# Reshaping a nanobody against a MafI family immunity protein

The target, a MafI family immunity protein from Escherichia: MMTTATGIELKEFGENFHDRLSEDELNYALSYIDFGEEPLAFEILCDYICENDLVITKSEYEHLCSF

The starting binder, a 126-residue nanobody: QVQLVESGGGPVEAGGSLRLSCAASGRTDSTDLMAWFRQAPGKEREFLSVLMWDHGPTSIADSVKGRFTMSRDPAKITVYLQMNGLKPEDTAVYYCAAGKPNYYGSSYSESQYDDWGQGTQVTVSS

Predicted complex (target, then binder):
Amino acid sequence: MMTTATGIELKEFGENFHDRLSEDELNYALSYIDFGEEPLAFEILCDYICENDLVITKSEYEHLCSF
Amino acid sequence: QVQLVESGGGPVEAGGSLRLSCAASGRTDSTDLMAWFRQAPGKEREFLSVLMWDHGPTSIADSVKGRFTMSRDPAKITVYLQMNGLKPEDTAVYYCAAGKPNYYGSSYSESQYDDWGQGTQVTVSS
């Protein structure tokens, strides 16, 4: 079994939020990648960004749209 | 600390099936991930499958995909490993493990798991 290229990219993207989201939030969302649930991991991460009213950069926004 | 108790192992003929169970008790807030591993004589412990308790998605090792299936009982903290089409090379001690996700690591690695059962022996005869 292998983490997909999309899964690797999503993990790296999520890691940029380590000082804006809790470790528990990141661990939960990103762990779904190991289950082939990259769309769910992405959705949960987006929910957390919204729920925590995070300010994101233009680059981060564009990256989110590319998933 | 969570206590894990495996059951359902035993002798079985090649081509047969077994269903292993792992019941968790104690502090179950650390069972977000539950996994099955096995260790055959003279070999390293091998990852088989993992379940994320929330919503219950599973991932399973390629070596057993199509033959082994992991599931859970949502009414109690119990996971199962259904093993079909058993072969002599499946002979091993099967371990249940529990842990919490860590995005720096891999859910496929035994280092992700803090709590382990004592193991249940599966012996497949030809």
């Amino acid at each position: 079994m292998m983490t997909t290229a999309t899964g690797i990219e999503l993990k790296e993207f999520g890691e940029n939020f380590h000082d804006r989201l809790s470790e528990d939030e990141l661990n939960y969302a990103l762990s779904y990648i190991d289950f082939g649930e990259e769309p769910l991991a992405f959705e949960i991460l987006c929910d957390y960004i919204c729920e925590n009213d995070l300010v994101i950069t233009k680059s981060e926004y564009e990256h989110l749209c590319s998933f | 600390q969570v206590q894990l108790v495996e059951s359902g192992g035993g002798p079985v003929e090649a081509g047969g099936s077994l269903r292993l169970s792992c019941a968790a008790s104690g502090r179950t807030d650390s069972t977000d991930l539950m996994a099955w591993f096995r260790q055959a004589p003279g070999k390293e412990r091998e990852f088989l499958s993992v379940l994320m308790w929330d919503h219950g998605p599973t991932s399973i090792a390629d070596s057993v995909k199509g033959r082994f299936t992991m599931s859970r009982d949502p009414a109690k903290i119990t996971v199962y490993l259904q093993m079909n089409g058993l072969k002599p090379e499946d002979t091993a001690v099967y371990y249940c493990a529990a842990g919490k996700p860590n995005y720096y690591g891999s859910s496929y690695s035994e280092s992700q798991y803090d709590d382990w059962g004592q193991g249940t022996q599966v012996t497949v005869s030809s």

The site was largely helical. The binder's CDR1 and CDR2 loops gathered around target F35, with CDR2 also reaching Y28, S31 and Y32, while CDR3 lay across target E15, L26, N27, L30, S31 and D34. Numbering is sequential along each chain and follows no antibody scheme.

The structures and binding effects here, however plausible, were all computed rather than measured. Each mutant was compared with the baseline, the best design up to that point, and a substitution was carried forward only where stated.

## 1. V to W at position 50

Against the baseline, this mutant was predicted to bind worse. V50 in CDR2 had rested against target F35, and with W the complex could not be modelled reliably. The much larger ring may not have fitted there.

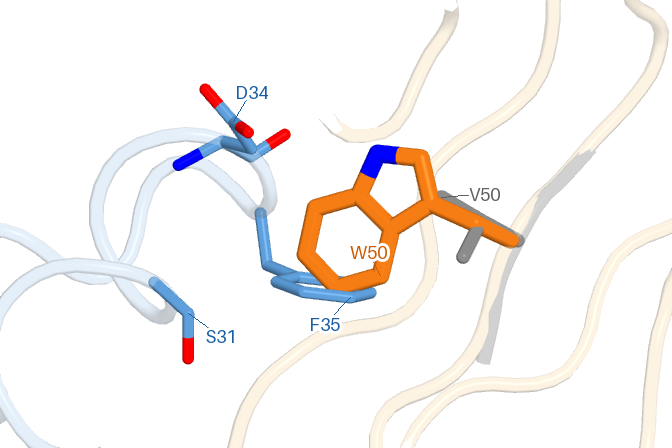
V to W at binder position 50, overlaid on the earlier pose near target S31, D34 and F35, with the old side chain gray, the new one orange and target residues blue. The close-ups each come from a single predicted structure, whose polar contacts are dashed; only those that persist from model to model count as bonds in the text.

## 2. L to G at position 33

Think of this substitution as a predicted downgrade. L33 in CDR1 had also leaned on target F35, and the mutant gave no trustworthy structure. Glycine has no side chain, so it probably left part of that ring uncovered.

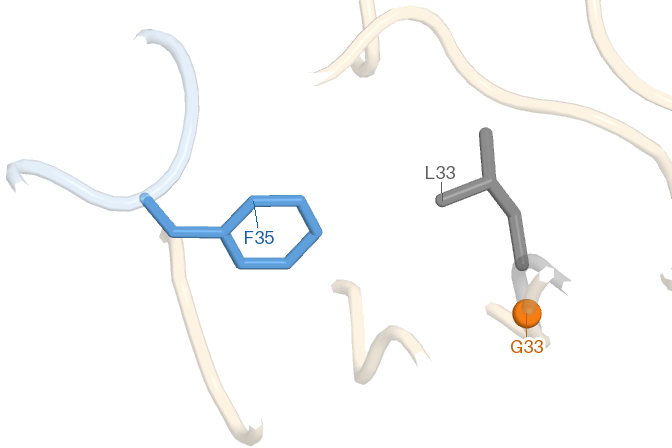
L to G at binder position 33, overlaid on the earlier pose beside target F35.

## 3. P to L at position 57

This substitution came out neutral for predicted affinity. Leucine covered target Y32 and F35, as proline had. Nearby in CDR2, binder H55 gained a hydrogen bond and packing with target Y32, while binder D54 lost its backbone bond to that residue and its packing on target Y28. The changes may have cancelled out.

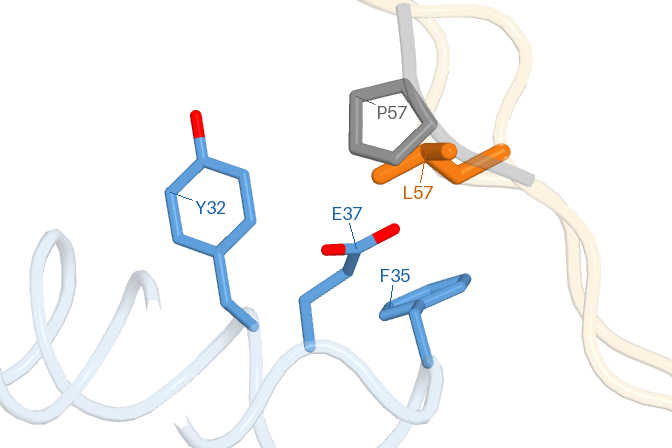
P to L at binder position 57, with target Y32, F35 and E37.

## 4. Y to S at position 104

Shrinking this CDR3 residue left predicted binding about where it was. Y104 had only grazed target E23, so there may have been little to lose. The mutant's placement was uncertain, however, which makes that reading tentative.

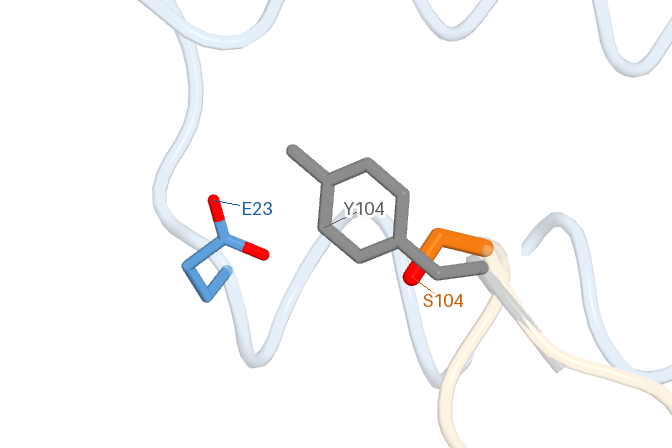
Y to S at binder position 104, with target E23.

## 5. P to F at position 57

Modelled binding with phenylalanine was comparable to the baseline. The ring kept contact with target Y32 and F35 and reached E37, while binder D54 and H55 again rearranged their contacts. Position 57 seemed to accept several nonpolar shapes without rewarding size.

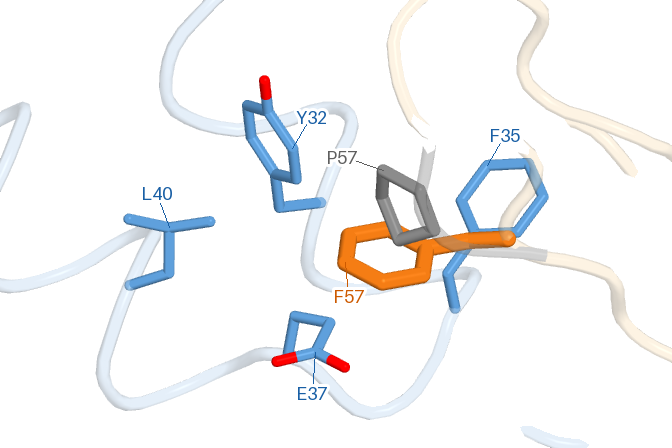
P to F at binder position 57, with target Y32, F35, E37 and L40.

## 6. Y to W at position 108

This mutant was predicted to bind better and became the baseline. Y108 in CDR3 had packed against target D34 and hydrogen-bonded to its backbone. Tryptophan gave up the bond but kept the packing and extended to target M1. The broader nonpolar contact plausibly outweighed the loss.

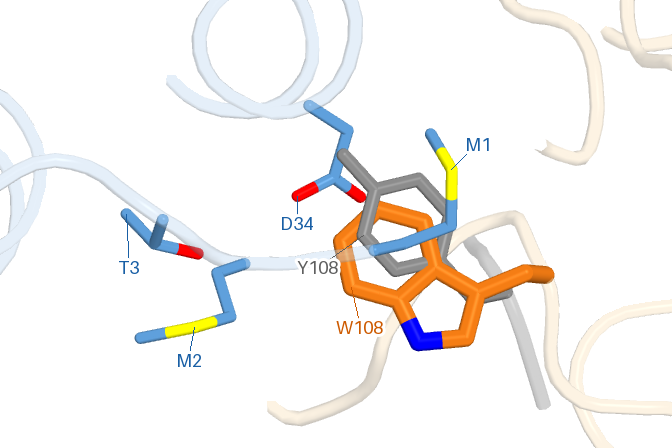
Y to W at binder position 108, with target M1, M2, T3 and D34.

## 7. M to W at position 52

The computed result was a tie with the baseline. M52 in CDR2 had lain across target S31, Y32 and F35, and tryptophan added Y28. Binder H55 and W108 also gained packing, but binder D54 lost its hydrogen bond to target Y28 and binder P101 its packing on target N27. Gains and losses apparently balanced.

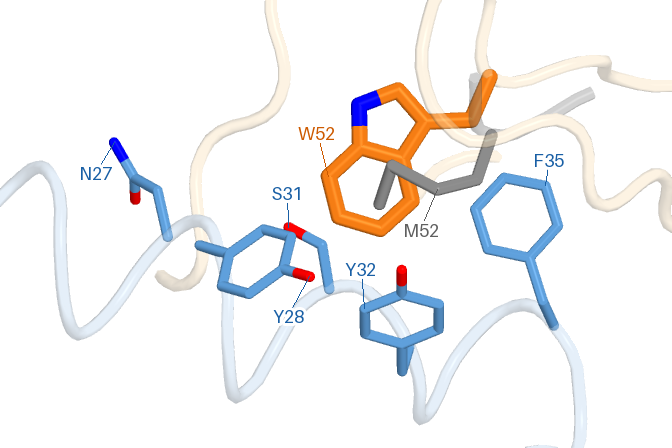
M to W at binder position 52, with target N27, Y28, S31, Y32 and F35.

## 8. T to I at position 58

This substitution was a large predicted downgrade. T58 in CDR2 had merely brushed target F35, yet the mutant had no dependable pose. So marginal a contact did not explain the drop.

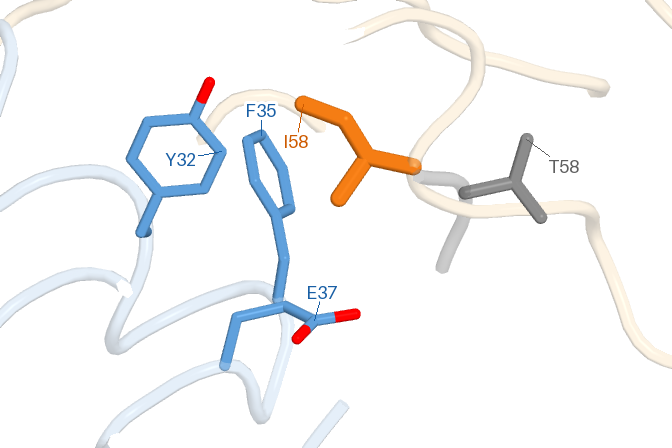
T to I at binder position 58, with target Y32, F35 and E37.

## 9. M to E at position 52

Glutamate sharply reduced predicted affinity, and no reliable complex emerged. Methionine and tryptophan had both suited the surface formed by target S31, Y32 and F35. Burying a negative charge against those aromatic rings was probably costly, especially on an acidic target.

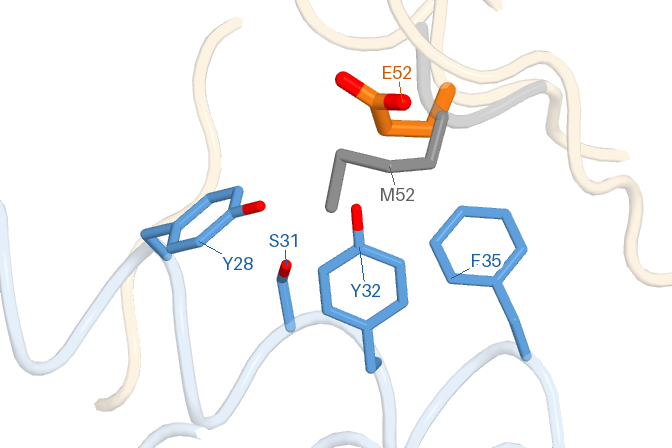
M to E at binder position 52, with target Y28, S31, Y32 and F35.

## 10. P to G at position 101

Glycine pushed predicted binding steeply downward and left the pose unresolved. P101 in CDR3 had packed against target N27 and S31, with a backbone hydrogen bond to N27. Removing the side chain likely cost that packing and may have loosened the loop.

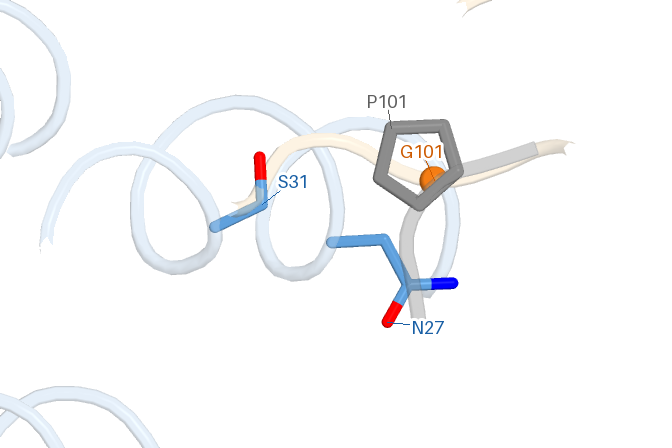
P to G at binder position 101, overlaid on the earlier pose beside target N27 and S31.

## 11. Y to F at position 103

Predicted binding was comparable with and without the hydroxyl on this CDR3 residue. Like tyrosine, phenylalanine lay on target E15, L26, N27 and L30 and kept the backbone hydrogen bond to N27. Binder Y104 picked up contact with target E15. In this setting the hydroxyl appeared dispensable.

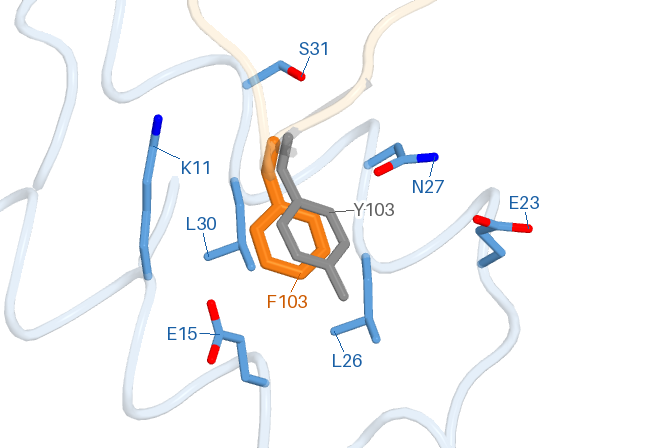
Y to F at binder position 103, with target K11, E15, E23, L26, N27, L30 and S31.

## 12. Y to R at position 104

The arginine mutant was predicted to bind better and took over as the baseline. Where tyrosine had hardly met target E23, arginine formed a salt bridge with it, and binder W108 spread onto target M2 and T3. Since serine had changed little here, the gain probably came from adding a long, positive side chain.

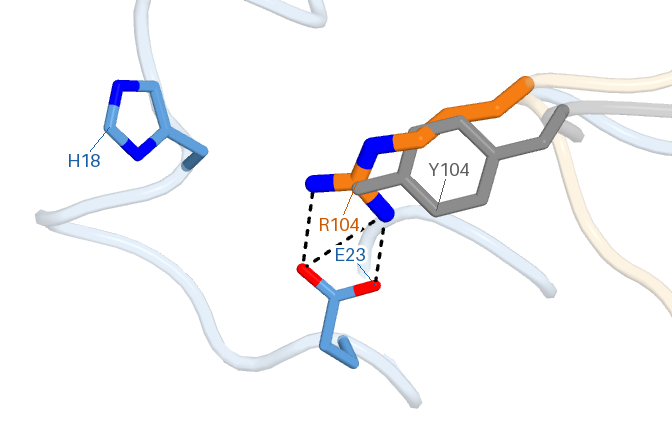
Y to R at binder position 104, with target H18 and E23.

## 13. N to D at position 102

Set against the baseline, this mutant's predicted binding was equivalent. N102 in CDR3 had skimmed target N27, and aspartate only skimmed N27 and S31. Binder P101 gained packing on target S31, while binder W108 lost target M2 and T3. The position seemed too peripheral for its charge to matter much.

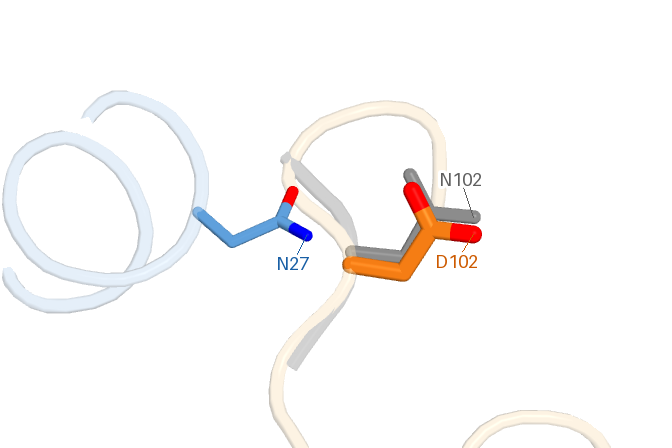
N to D at binder position 102, with target N27.

## 14. T to I at position 58

On a baseline now carrying R104, this was a neutral substitution for predicted binding. Both side chains made only glancing contact with target F35. The salt bridge may have helped the complex tolerate what had been damaging in mutant 8, though the local contacts did not explain the difference.

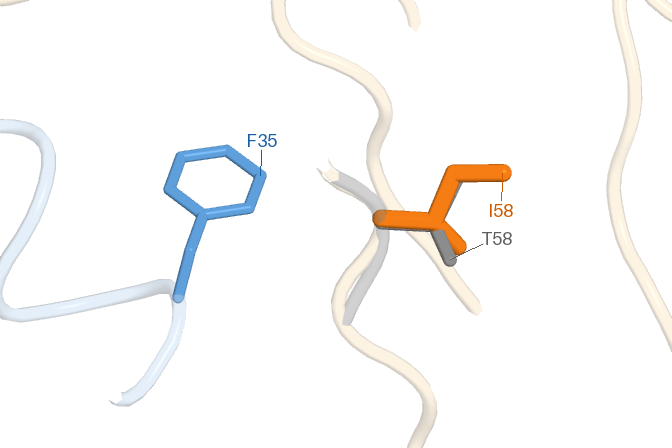
T to I at binder position 58, with target F35.

## 15. Y to K at position 103

Lysine greatly reduced predicted affinity, and the binder could not be placed with confidence. Y103 had covered target L26 and L30 along with E15 and N27. Despite the nearby acids, a slender, charged chain was probably a poor replacement for a ring over those leucines.

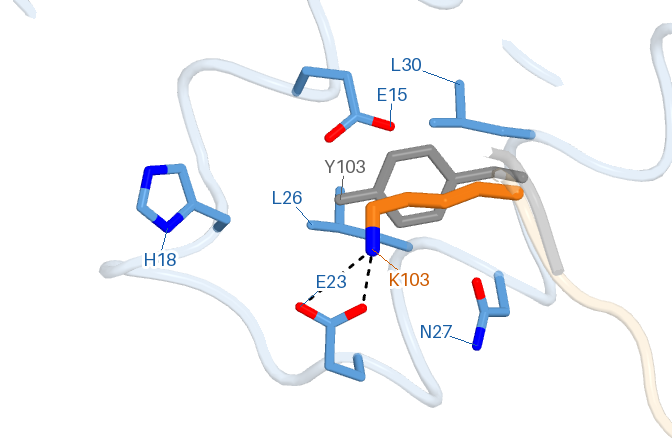
Y to K at binder position 103, with target E15, H18, E23, L26, N27 and L30.

## 16. P to L at position 101

Leucine pushed predicted binding upward and joined the baseline. It kept the backbone hydrogen bond and packing with target N27 and added S31, which proline had not held in the preceding baseline. Binder H55 also engaged target Y28, and binder Y103 hydrogen-bonded to target E23. Together with the glycine result, this suggested that position 101 benefited from nonpolar bulk.

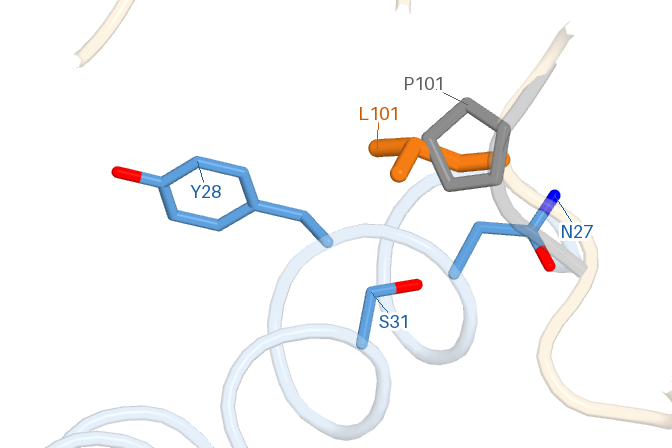
P to L at binder position 101, with target N27, Y28 and S31.

## 17. Y to F at position 103

With R104 and L101 in place, modelled binding improved, and this mutant became the baseline. Phenylalanine gave up tyrosine's hydrogen bond and packing with target E23, but packed against target K11 and kept backbone bonds to K11 and N27. Binder R104 gained a salt bridge to target E15, while binder H55 and S59 lost contacts. The benefit may have depended on R104, which mutant 11 had lacked.

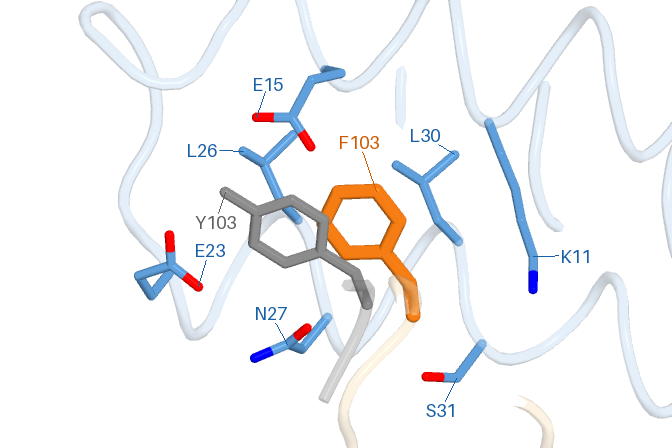
Y to F at binder position 103, with target K11, E15, E23, L26, N27, L30 and S31.

## 18. L to P at position 101

The mutant with proline restored was predicted to bind far worse. It kept the backbone bond and packing with target N27 but lost leucine's contact with Y28 and S31. Binder S59 regained a hydrogen bond to the backbone of target D34, evidently too little to compensate. Leucine's reach along the helix seemed to matter.

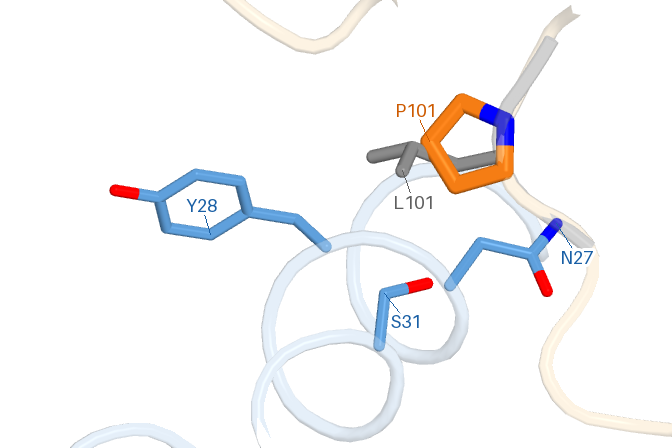
L to P at binder position 101, with target N27, Y28 and S31.

## 19. L to T at position 33

Threonine was a downgrade in predicted binding. L33 had packed against target F35, whereas T33 kept no stable contact, although binder S59 again bonded to the backbone of target D34. Like glycine, threonine was probably too short to cover the ring.

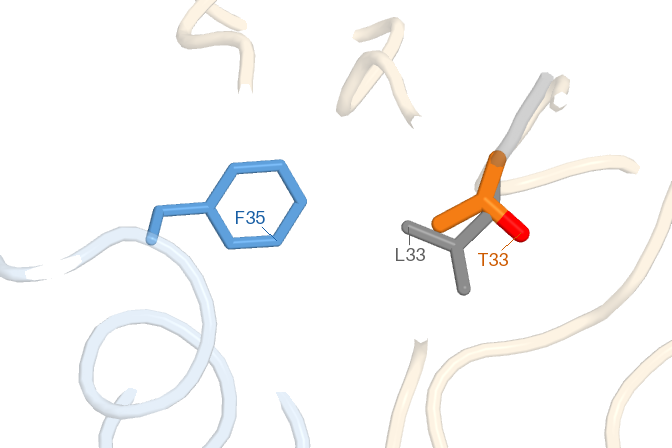
L to T at binder position 33, with target F35.

## What this target wants

The best design overall was mutant 17, which carried L101, F103, R104 and W108, all in CDR3. Its interface was modelled with confidence, and it was predicted to bind far better than the starting nanobody.

Its sequence: QVQLVESGGGPVEAGGSLRLSCAASGRTDSTDLMAWFRQAPGKEREFLSVLMWDHGPTSIADSVKGRFTMSRDPAKITVYLQMNGLKPEDTAVYYCAAGKLNFRGSSWSESQYDDWGQGTQVTVSS

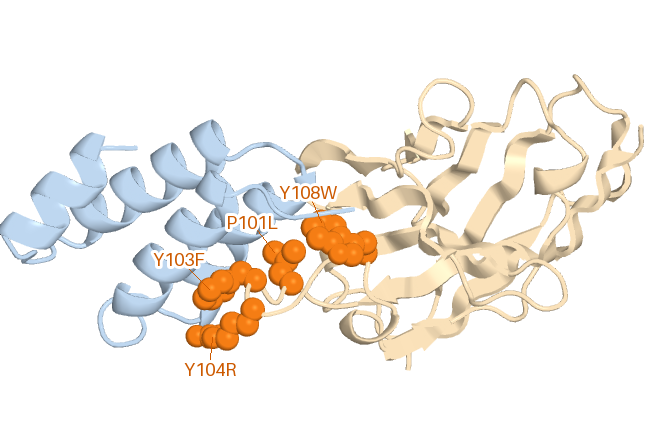
The whole final complex, with the target pale blue, the binder pale orange and side chains that differ from the start as orange spheres.

The predictions favored a close, mostly nonpolar cover over target F35, supplied by binder L33, V50, M52, P57 and S59. Positions 52 and 57 tolerated larger nonpolar residues without gaining from them.

In CDR3, they favored leucine at 101 against target N27, Y28 and S31, and an aromatic ring at 103 over target L26 and L30, with phenylalanine preferred once L101 and R104 were present. Arginine at 104 paired with target E15 and E23, and tryptophan at 108 spanned target D34 and the N-terminal M1, M2 and T3. Hydrogen bonds from the binder backbone to target K11 and N27, and from binder S107 to target D34, completed the interface.

The predictions argued against shortening L33, putting tryptophan at 50, or using glycine or proline at 101. They also disfavored glutamate at 52 and lysine at 103, both charges placed on packing surfaces. Isoleucine at 58 was neutral at best, and its mixed results, like those of phenylalanine at 103, suggested judging each substitution in the design that will carry it.